# Fitting a nanobody to a helical face of a DUF1330 protein

How does a binder cover hydrophobic side chains when charged ones lie beside them? This largely helical site on a bacterial DUF1330 domain-containing protein mixes alanines, leucines and a phenylalanine with glutamates and an arginine. All structures and outcomes here are computed predictions, untested by experiment.

Target sequence: MAVFIVSRVDIAEPERMVEYMRAAPATVEAFGGRYVVRTGNIEVIEGTATCDRMVVLEFPTREQALAWYHSELYRPLRDLRWQVAKASILLLDASAVPAS

Starting nanobody: QVQLVESGGGMVQPGGSLRLSCAASGFTISSDAMAWVRRAPGKGPEWVSTIEPRSSSTYYADSVKGRFTISRDNAKNTLYLQMNSLKPEDTALYYCARLAMYREGGELIAELYWGQGTQVTVSS

Folding the sequences together gives this model.
């Protein structure tokens, strides 16, 4: 059953954030994940919340997603992202949706 | 220059074992994260296992946990996948992957390299 990592990101240092964005996909792929959504084209339909960038990753299992996030492989990029951006990151378990 | 060459695949009965090898050249295998990924007939790539740089930390897909062991031999510059208790569902083309993470000109760079794959067939 798939899980999703949903990230809302506000970018403080755009040039260094490009460094993160270029390198991060390979780390996701190394743990069996993939990008489902990655965009800076965000339109507010209701409310006042927005962000500079949204990312949705898909992993086959919760264990894989958390292994990626906490890995030594990802750590240098996680540290970089903490320096150059502010993120809110959620893990969603898609299996919780009730049948029709 | 960077090359990853898999070997050790073959046909095996359910319950059997195989050890896959991935001979690396053009880099030092201990310096990078290494992974095994497989592609079953008619399916997309499925992650199997990752071993971290300089390392000790290993990770496994739920489907292989307890049956497969990733390791490397730094003296031979070779990555291994020991596969025990093989099932028909393990039939796939198995690829070795290298994820390099390094700085060049102050910029953090990640690069992913793939081998050509070795076929594992578990006959039912």
């Amino acid at each position: 059953m798939a899980v999703f990592i949903v990230s809302r990101v506000d970018i403080a240092e755009p040039e260094r954030m490009v460094e993160y964005m270029r390198a991060a996909p390979a780390t996701v792929e190394a743990f069996g994940g993939r990008y489902v959504v990655r965009t800076g084209n965000i339109e507010v339909i209701e409310g006042t919340a927005t962000c500079d960038r949204m990312v949705v990753l898909e992993f086959p299992t919760r264990e894989q997603a958390l292994a990626w996030y906490h890995s030594e492989l990802y750590r240098p990029l996680r540290d970089l992202r903490w320096q150059v951006a502010k993120a809110s990151i959620l893990l969603l378990d898609a299996s919780a949706v009730p049948a029709s | 220059q960077v090359q990853l060459v898999e070997s050790g695949g073959g046909m095996v009965q359910p319950g059997g074992s195989l050890r896959l090898s991935c001979a690396a050249s053009g880099f030092t295998i201990s310096s990078d994260a290494m992974a095994w990924v497989r592609r079953a007939p008619g399916k997309g790539p499925e992650w199997v296992s990752t071993i971290e740089p300089r390392s000790s930390s290993t990770y496994y897909a739920d489907s292989v946990k307890g049956r497969f062991t990733i390791s490397r031999d730094n003296a031979k510059n070779t990555l291994y996948l020991q596969m025990n208790s093989l099932k028909p569902e393990d039939t796939a083309l198995y690829y070795c992957a290298r994820l390099a993470m390094y700085r060049e000109g102050g910029e953090l760079i990640a690069e992913l390299y793939w081998g050509q794959g070795t076929q594992v067939t578990v006959s039912s």

Numbering runs sequentially along each chain, without an antibody scheme. Residues belong to the binder unless marked as the target's. Each variant is built on the running best, initially the starting nanobody.

## CDR2 and the target backbone

With E52->N/G106->E/E107->W on the binder, predicted binding is sharply down against the running best. In CDR2, E52 originally rests against target S71 and E72 and hydrogen-bonds to the backbone of target E72 and L73. In CDR3, G106 grazes target E19, while E107 contacts it and forms a salt bridge with target R22. The variant has no reliable bound structure, and no single mutation can be blamed.

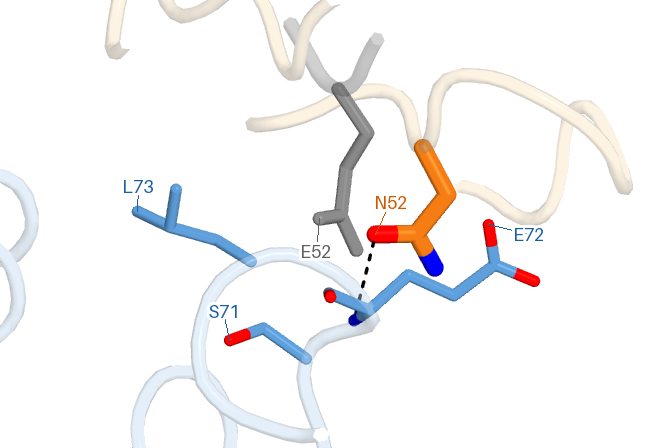
E52->N beside target S71, E72 and L73, with the old side chain gray, the new one orange and target residues blue. These views use one predicted model apiece and draw its polar contacts as dashes; only those that persist from model to model count as bonds in the text.

For variant T50->W, computed affinity decreases greatly. The small T50 hydrogen-bonds to the backbone of target A30 and touches target F31. Tryptophan lacks that hydroxyl and is probably too bulky, although no dependable placement emerges to confirm this.

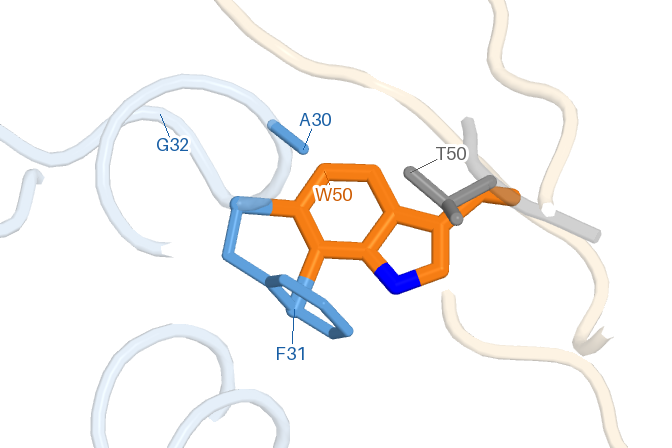
T50->W beside target A30, F31 and G32.

The bottom line on E52->R is much poorer predicted binding. A carboxylate can accept hydrogen bonds from backbone NH groups, whereas arginine's side chain is a donor. That mismatch at target E72 and L73 may explain why the variant finds no convincing fit.

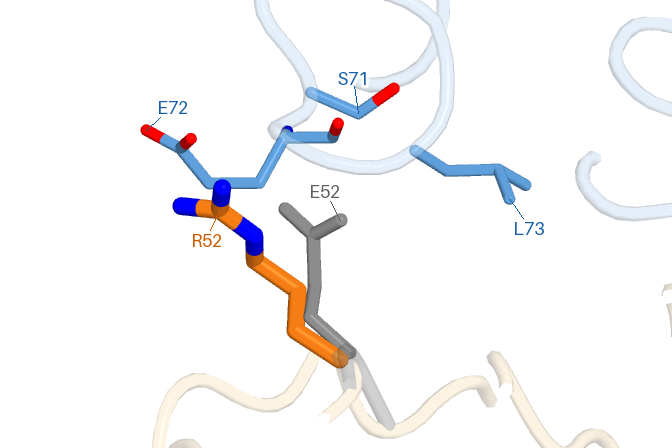
E52->R overlaid on the earlier pose, with target S71, E72 and L73.

## CDR3 and the helical surface

The M101->Q/L112->M variant's predicted affinity rises above that of the running best. M101 lies against target L77, whereas Q101 meets target P76 and hydrogen-bonds to the backbone of target L73. Residue 112 shifts from target E29 to target A30, a more natural hydrophobic partner. Elsewhere, R54 gains a backbone hydrogen bond with target E72, and E52 reaches target F31 while nearing the like charge of target E72. Either mutation could be responsible, and both are carried forward.

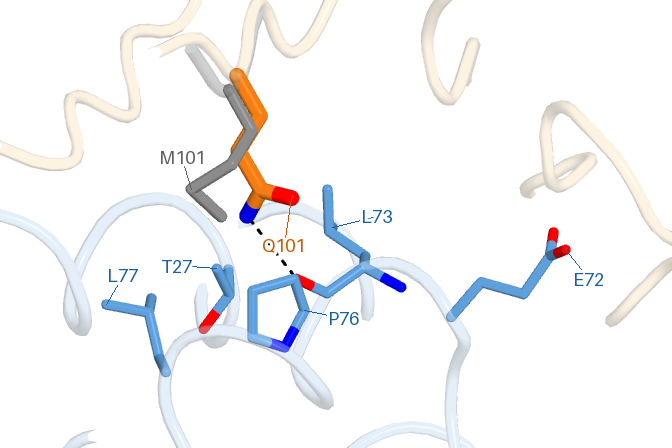
M101->Q among target T27, E72, L73, P76 and L77.

The R54->W/M112->L variant is expected to bind far less avidly than the running best. W54 makes no lasting target contact, giving up the backbone bond with target E72, and L112 returns from target A30 to target E29. Either loss may matter.

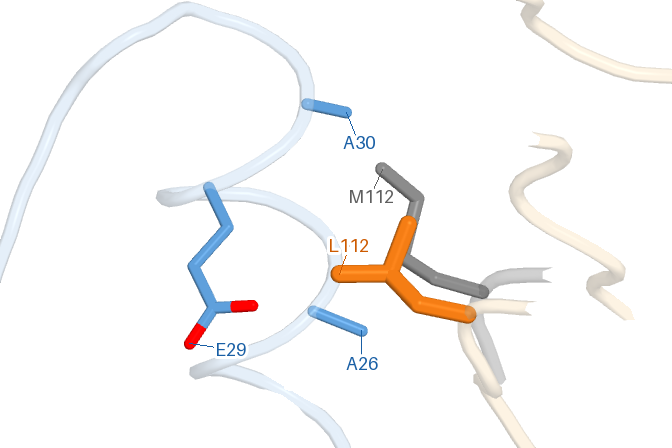
M112->L beside target A26, E29 and A30.

## CDR1 and CDR2 around target F31 and L73

Modelling says T50->L/E52->K greatly weakens the interface. Leucine removes the hydroxyl near target A30, and lysine removes the carboxylate at target E72 and L73. Lost hydrogen bonds are a plausible cause, but the new contacts cannot be assigned with confidence.

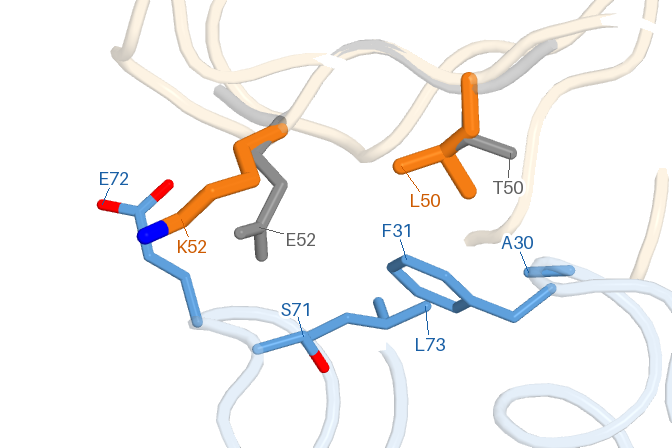
T50->L/E52->K overlaid on the earlier pose, with target A30, F31, S71, E72 and L73.

With A33->W/P53->E, computed binding is far down. In CDR1, A33 touches only target L73, while W33 also reaches target F31 and E72. P53 brushes target E72, but E53 holds no contact. Meanwhile, E52 loses target F31, target S71 and its bond to the target E72 backbone. The tryptophan may be crowding out a more valuable neighbor, though the added negative charge could also hurt.

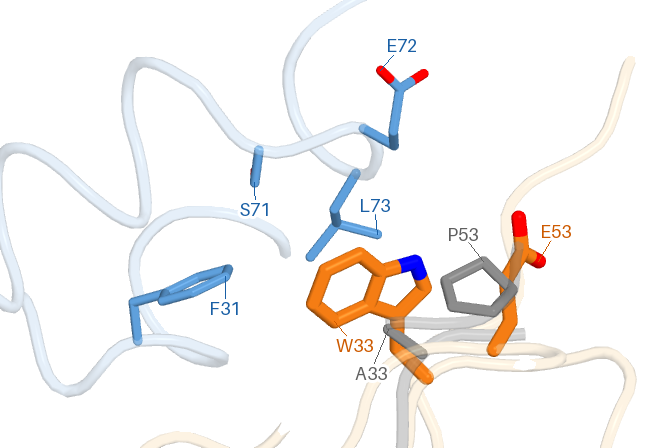
A33->W/P53->E near target F31, S71, E72 and L73.

For variant E52->K/L99->V, predicted affinity decreases steeply. The hydrogen-bonding glutamate again becomes a cation, and L99, which contacts target A30 and L73, is shortened. No trustworthy complex results. The earlier arginine variant makes position 52 the likelier culprit.

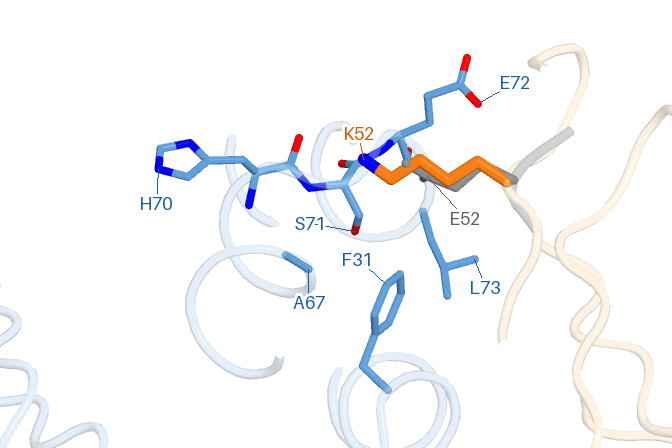
E52->K overlaid on the earlier pose, near target F31, S71, E72 and L73.

The verdict on E52->K/R54->Y is much poorer modelled binding. Both original residues hydrogen-bond with target E72, and the variant cannot be placed reliably. Lysine might look attractive beside that acidic residue, but satisfying the target's backbone seems to matter more than complementing its charge.

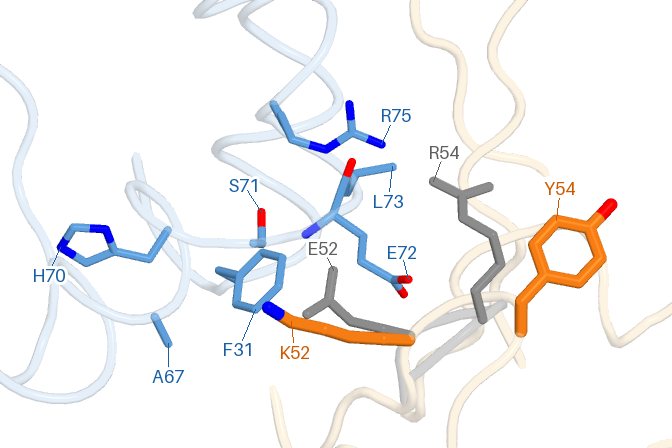
E52->K/R54->Y overlaid on the earlier pose, near target S71, E72, L73 and R75.

## CDR3 along target E19 to T27

The E107->L variant's predicted affinity sinks below that of the running best. Leucine keeps the contact with target E19 but loses the salt bridge with target R22. The cost could come from that loss or from putting a hydrophobic group among charges.

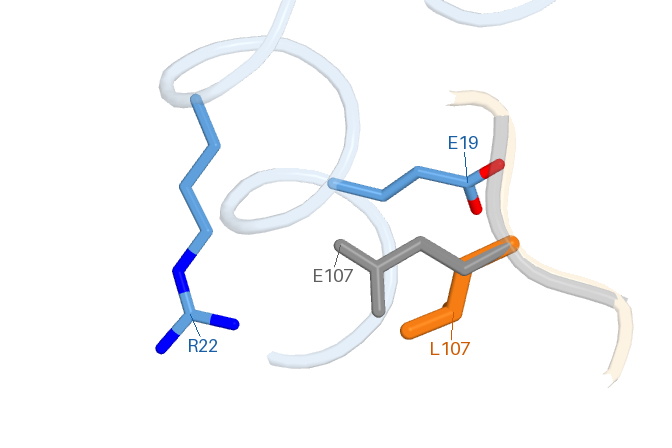
E107->L beside target E19 and R22.

The A110->V variant is expected to bind more avidly than the running best. Alanine reaches only target A23, while valine also meets target A26 and T27, one helical turn along. Its two extra methyl groups probably fill space above these small residues. The mutation is kept.

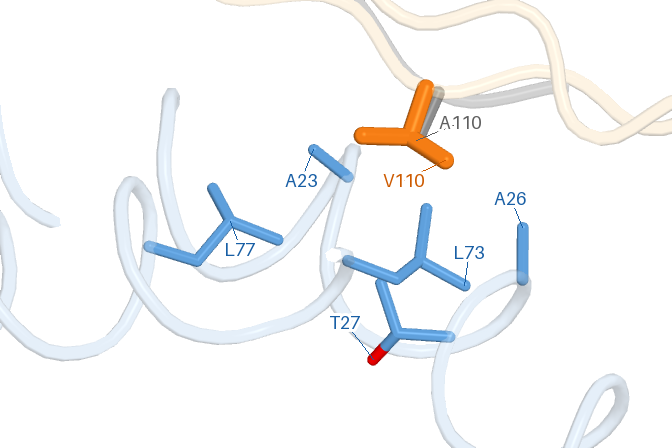
A110->V among target A23, A26, T27, L73 and L77.

## Charged patches at target E72, E19 and R22

Modelling says P53->A/R54->K strengthens the interface. Residue 53 still only skims target E72, and K54 keeps the backbone bond with it. Unlike arginine, lysine neither leans on target E72 nor sits near the positive target R75. Reduced repulsion may help, as may a loop freed from proline's constraint. Both mutations join the running best.

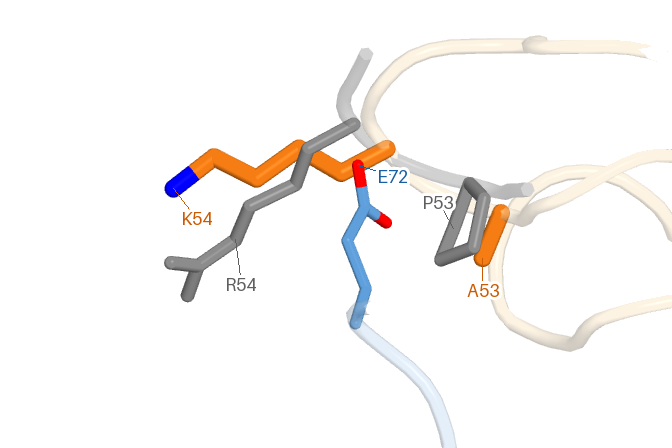
P53->A/R54->K beside target E72.

With S31->D/E107->R, predicted binding is flat. Residue 31 has no persistent target contact in either form. R107 still touches target E19, but the salt bridge with target R22 becomes an encounter between like charges, at no apparent net cost.

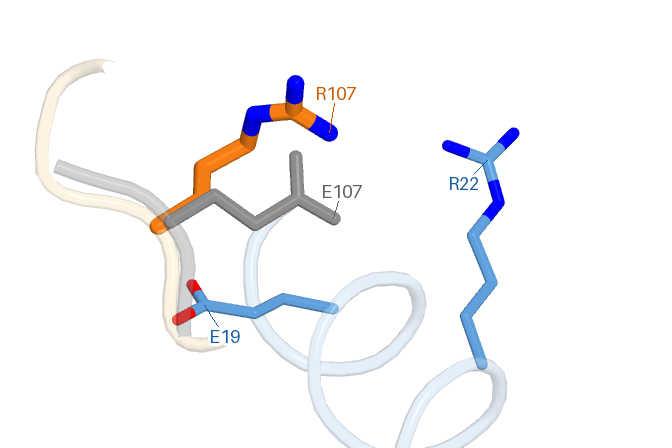
E107->R beside target E19 and R22.

For variant E107->R alone, computed affinity matches the running best, so glutamate stays. The contact with target E19 survives and the salt bridge disappears. Losing that bridge therefore seems insufficient to explain the leucine result; this position may simply prefer a long, charged side chain of either sign.

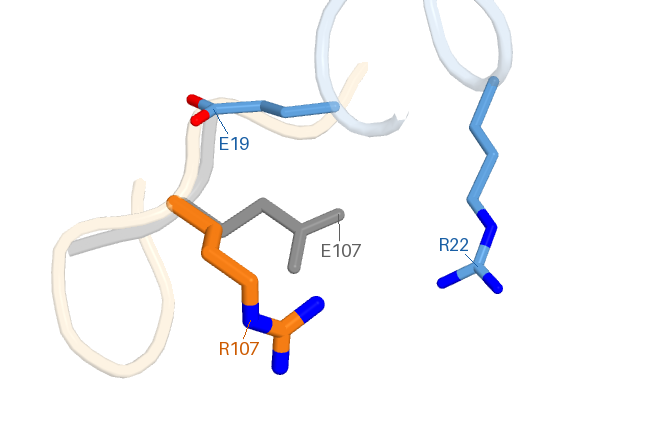
E107->R with target E19 and R22.

## CDR3 across the two target helices

The L99->A/G106->R/V110->I variant comes out with improved predicted binding. I110 retains target A23, A26 and T27 and extends to target L73 and L77, spanning two helices. A99 keeps target L73 but releases target A26 and A30, perhaps making room for isoleucine. R106 lacks even glycine's faint contact with target E19.

Elsewhere, T50 gains target F31, A53 gains a backbone bond with target E72, and E107 nears the like charge of target E19. W47 stops packing against target A30, and the hydrogen bonds from Q101 to target L73 and from L108 to target E19 disappear. All three mutations are carried forward, with the gain belonging to the set.

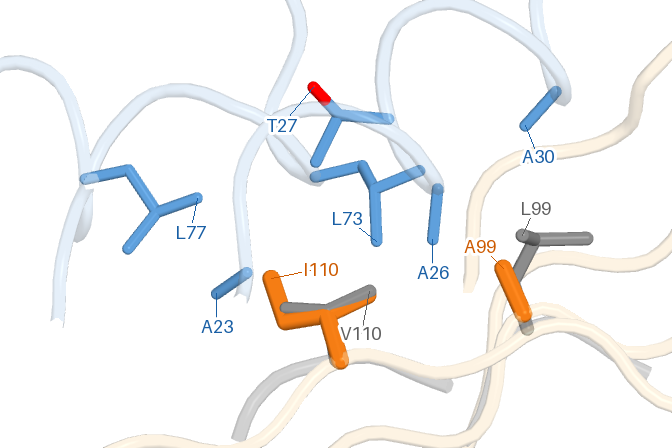
L99->A/V110->I among target A23, A26, T27, A30, L73 and L77.

On this background, the E107->R variant's predicted affinity stays level with the running best. Arginine still contacts target E19, shedding both the repulsion from it and the salt bridge with target R22, while L108 regains its backbone bond with target E19. These changes may cancel, and E107 is retained.

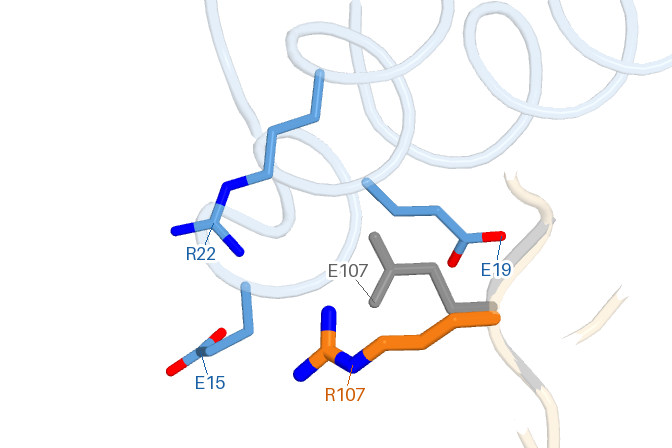
E107->R near target E15, E19 and R22.

The I110->V variant is expected to bind about as well as the running best. Valine holds target A23, A26 and T27 but loses target L73 and L77. Q101 recovers its bond to target L73 and settles against it, while A53 loses its bond with target E72. Isoleucine stays, but its extra reach alone does not seem to explain the triple variant's gain.

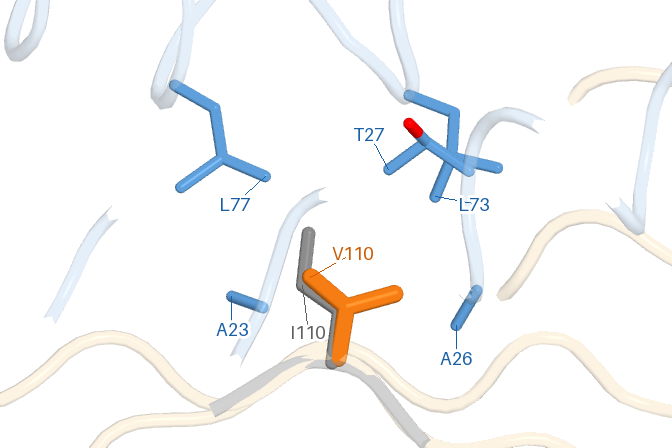
I110->V among target A23, A26, T27, L73 and L77.

## The whole interface

The best design carries P53->A/R54->K/L99->A/M101->Q/G106->R/A110->I/L112->M. Its interface is modelled with confidence, and its predicted binding is far better than the starting nanobody's.

Its sequence: QVQLVESGGGMVQPGGSLRLSCAASGFTISSDAMAWVRRAPGKGPEWVSTIEAKSSSTYYADSVKGRFTISRDNAKNTLYLQMNSLKPEDTALYYCARAAQYREGRELIIEMYWGQGTQVTVSS

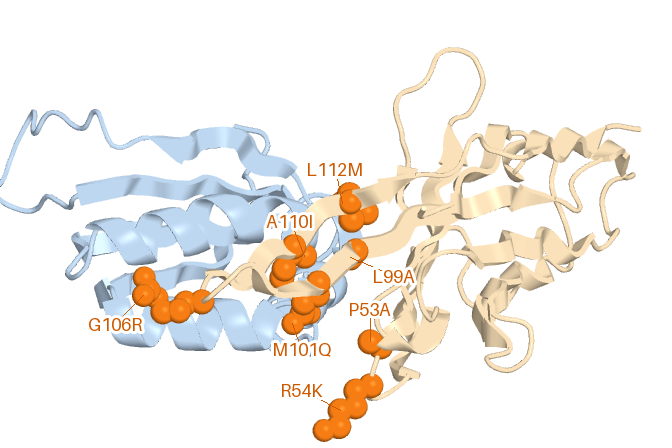
The final complex, with the target pale blue, the binder pale orange and side chains that differ from the start as orange spheres.

The predictions favor a binder that hydrogen-bonds to the target's backbone around a hydrophobic patch. That means a small hydroxyl-bearing T50 at target A30 and a carboxylate, E52, at target E72 and L73, supported by backbone bonds between residues 53 to 55 and target E72. W47 and Y59 cover target F31, and L108 covers target P76 and L77, although no variant tests these three.

Position 110 favors a branched hydrophobe, valine or isoleucine, over target A23, A26 and T27. Position 107 accepts glutamate or arginine but fares worse with leucine. Q101 with M112, and A53 with K54, are supported only as pairs, and A99 and R106 only in combination. The changes to avoid are a positive charge at 52, bulk at 50 and, less certainly because other mutations accompany them, tryptophans at 33 or 54.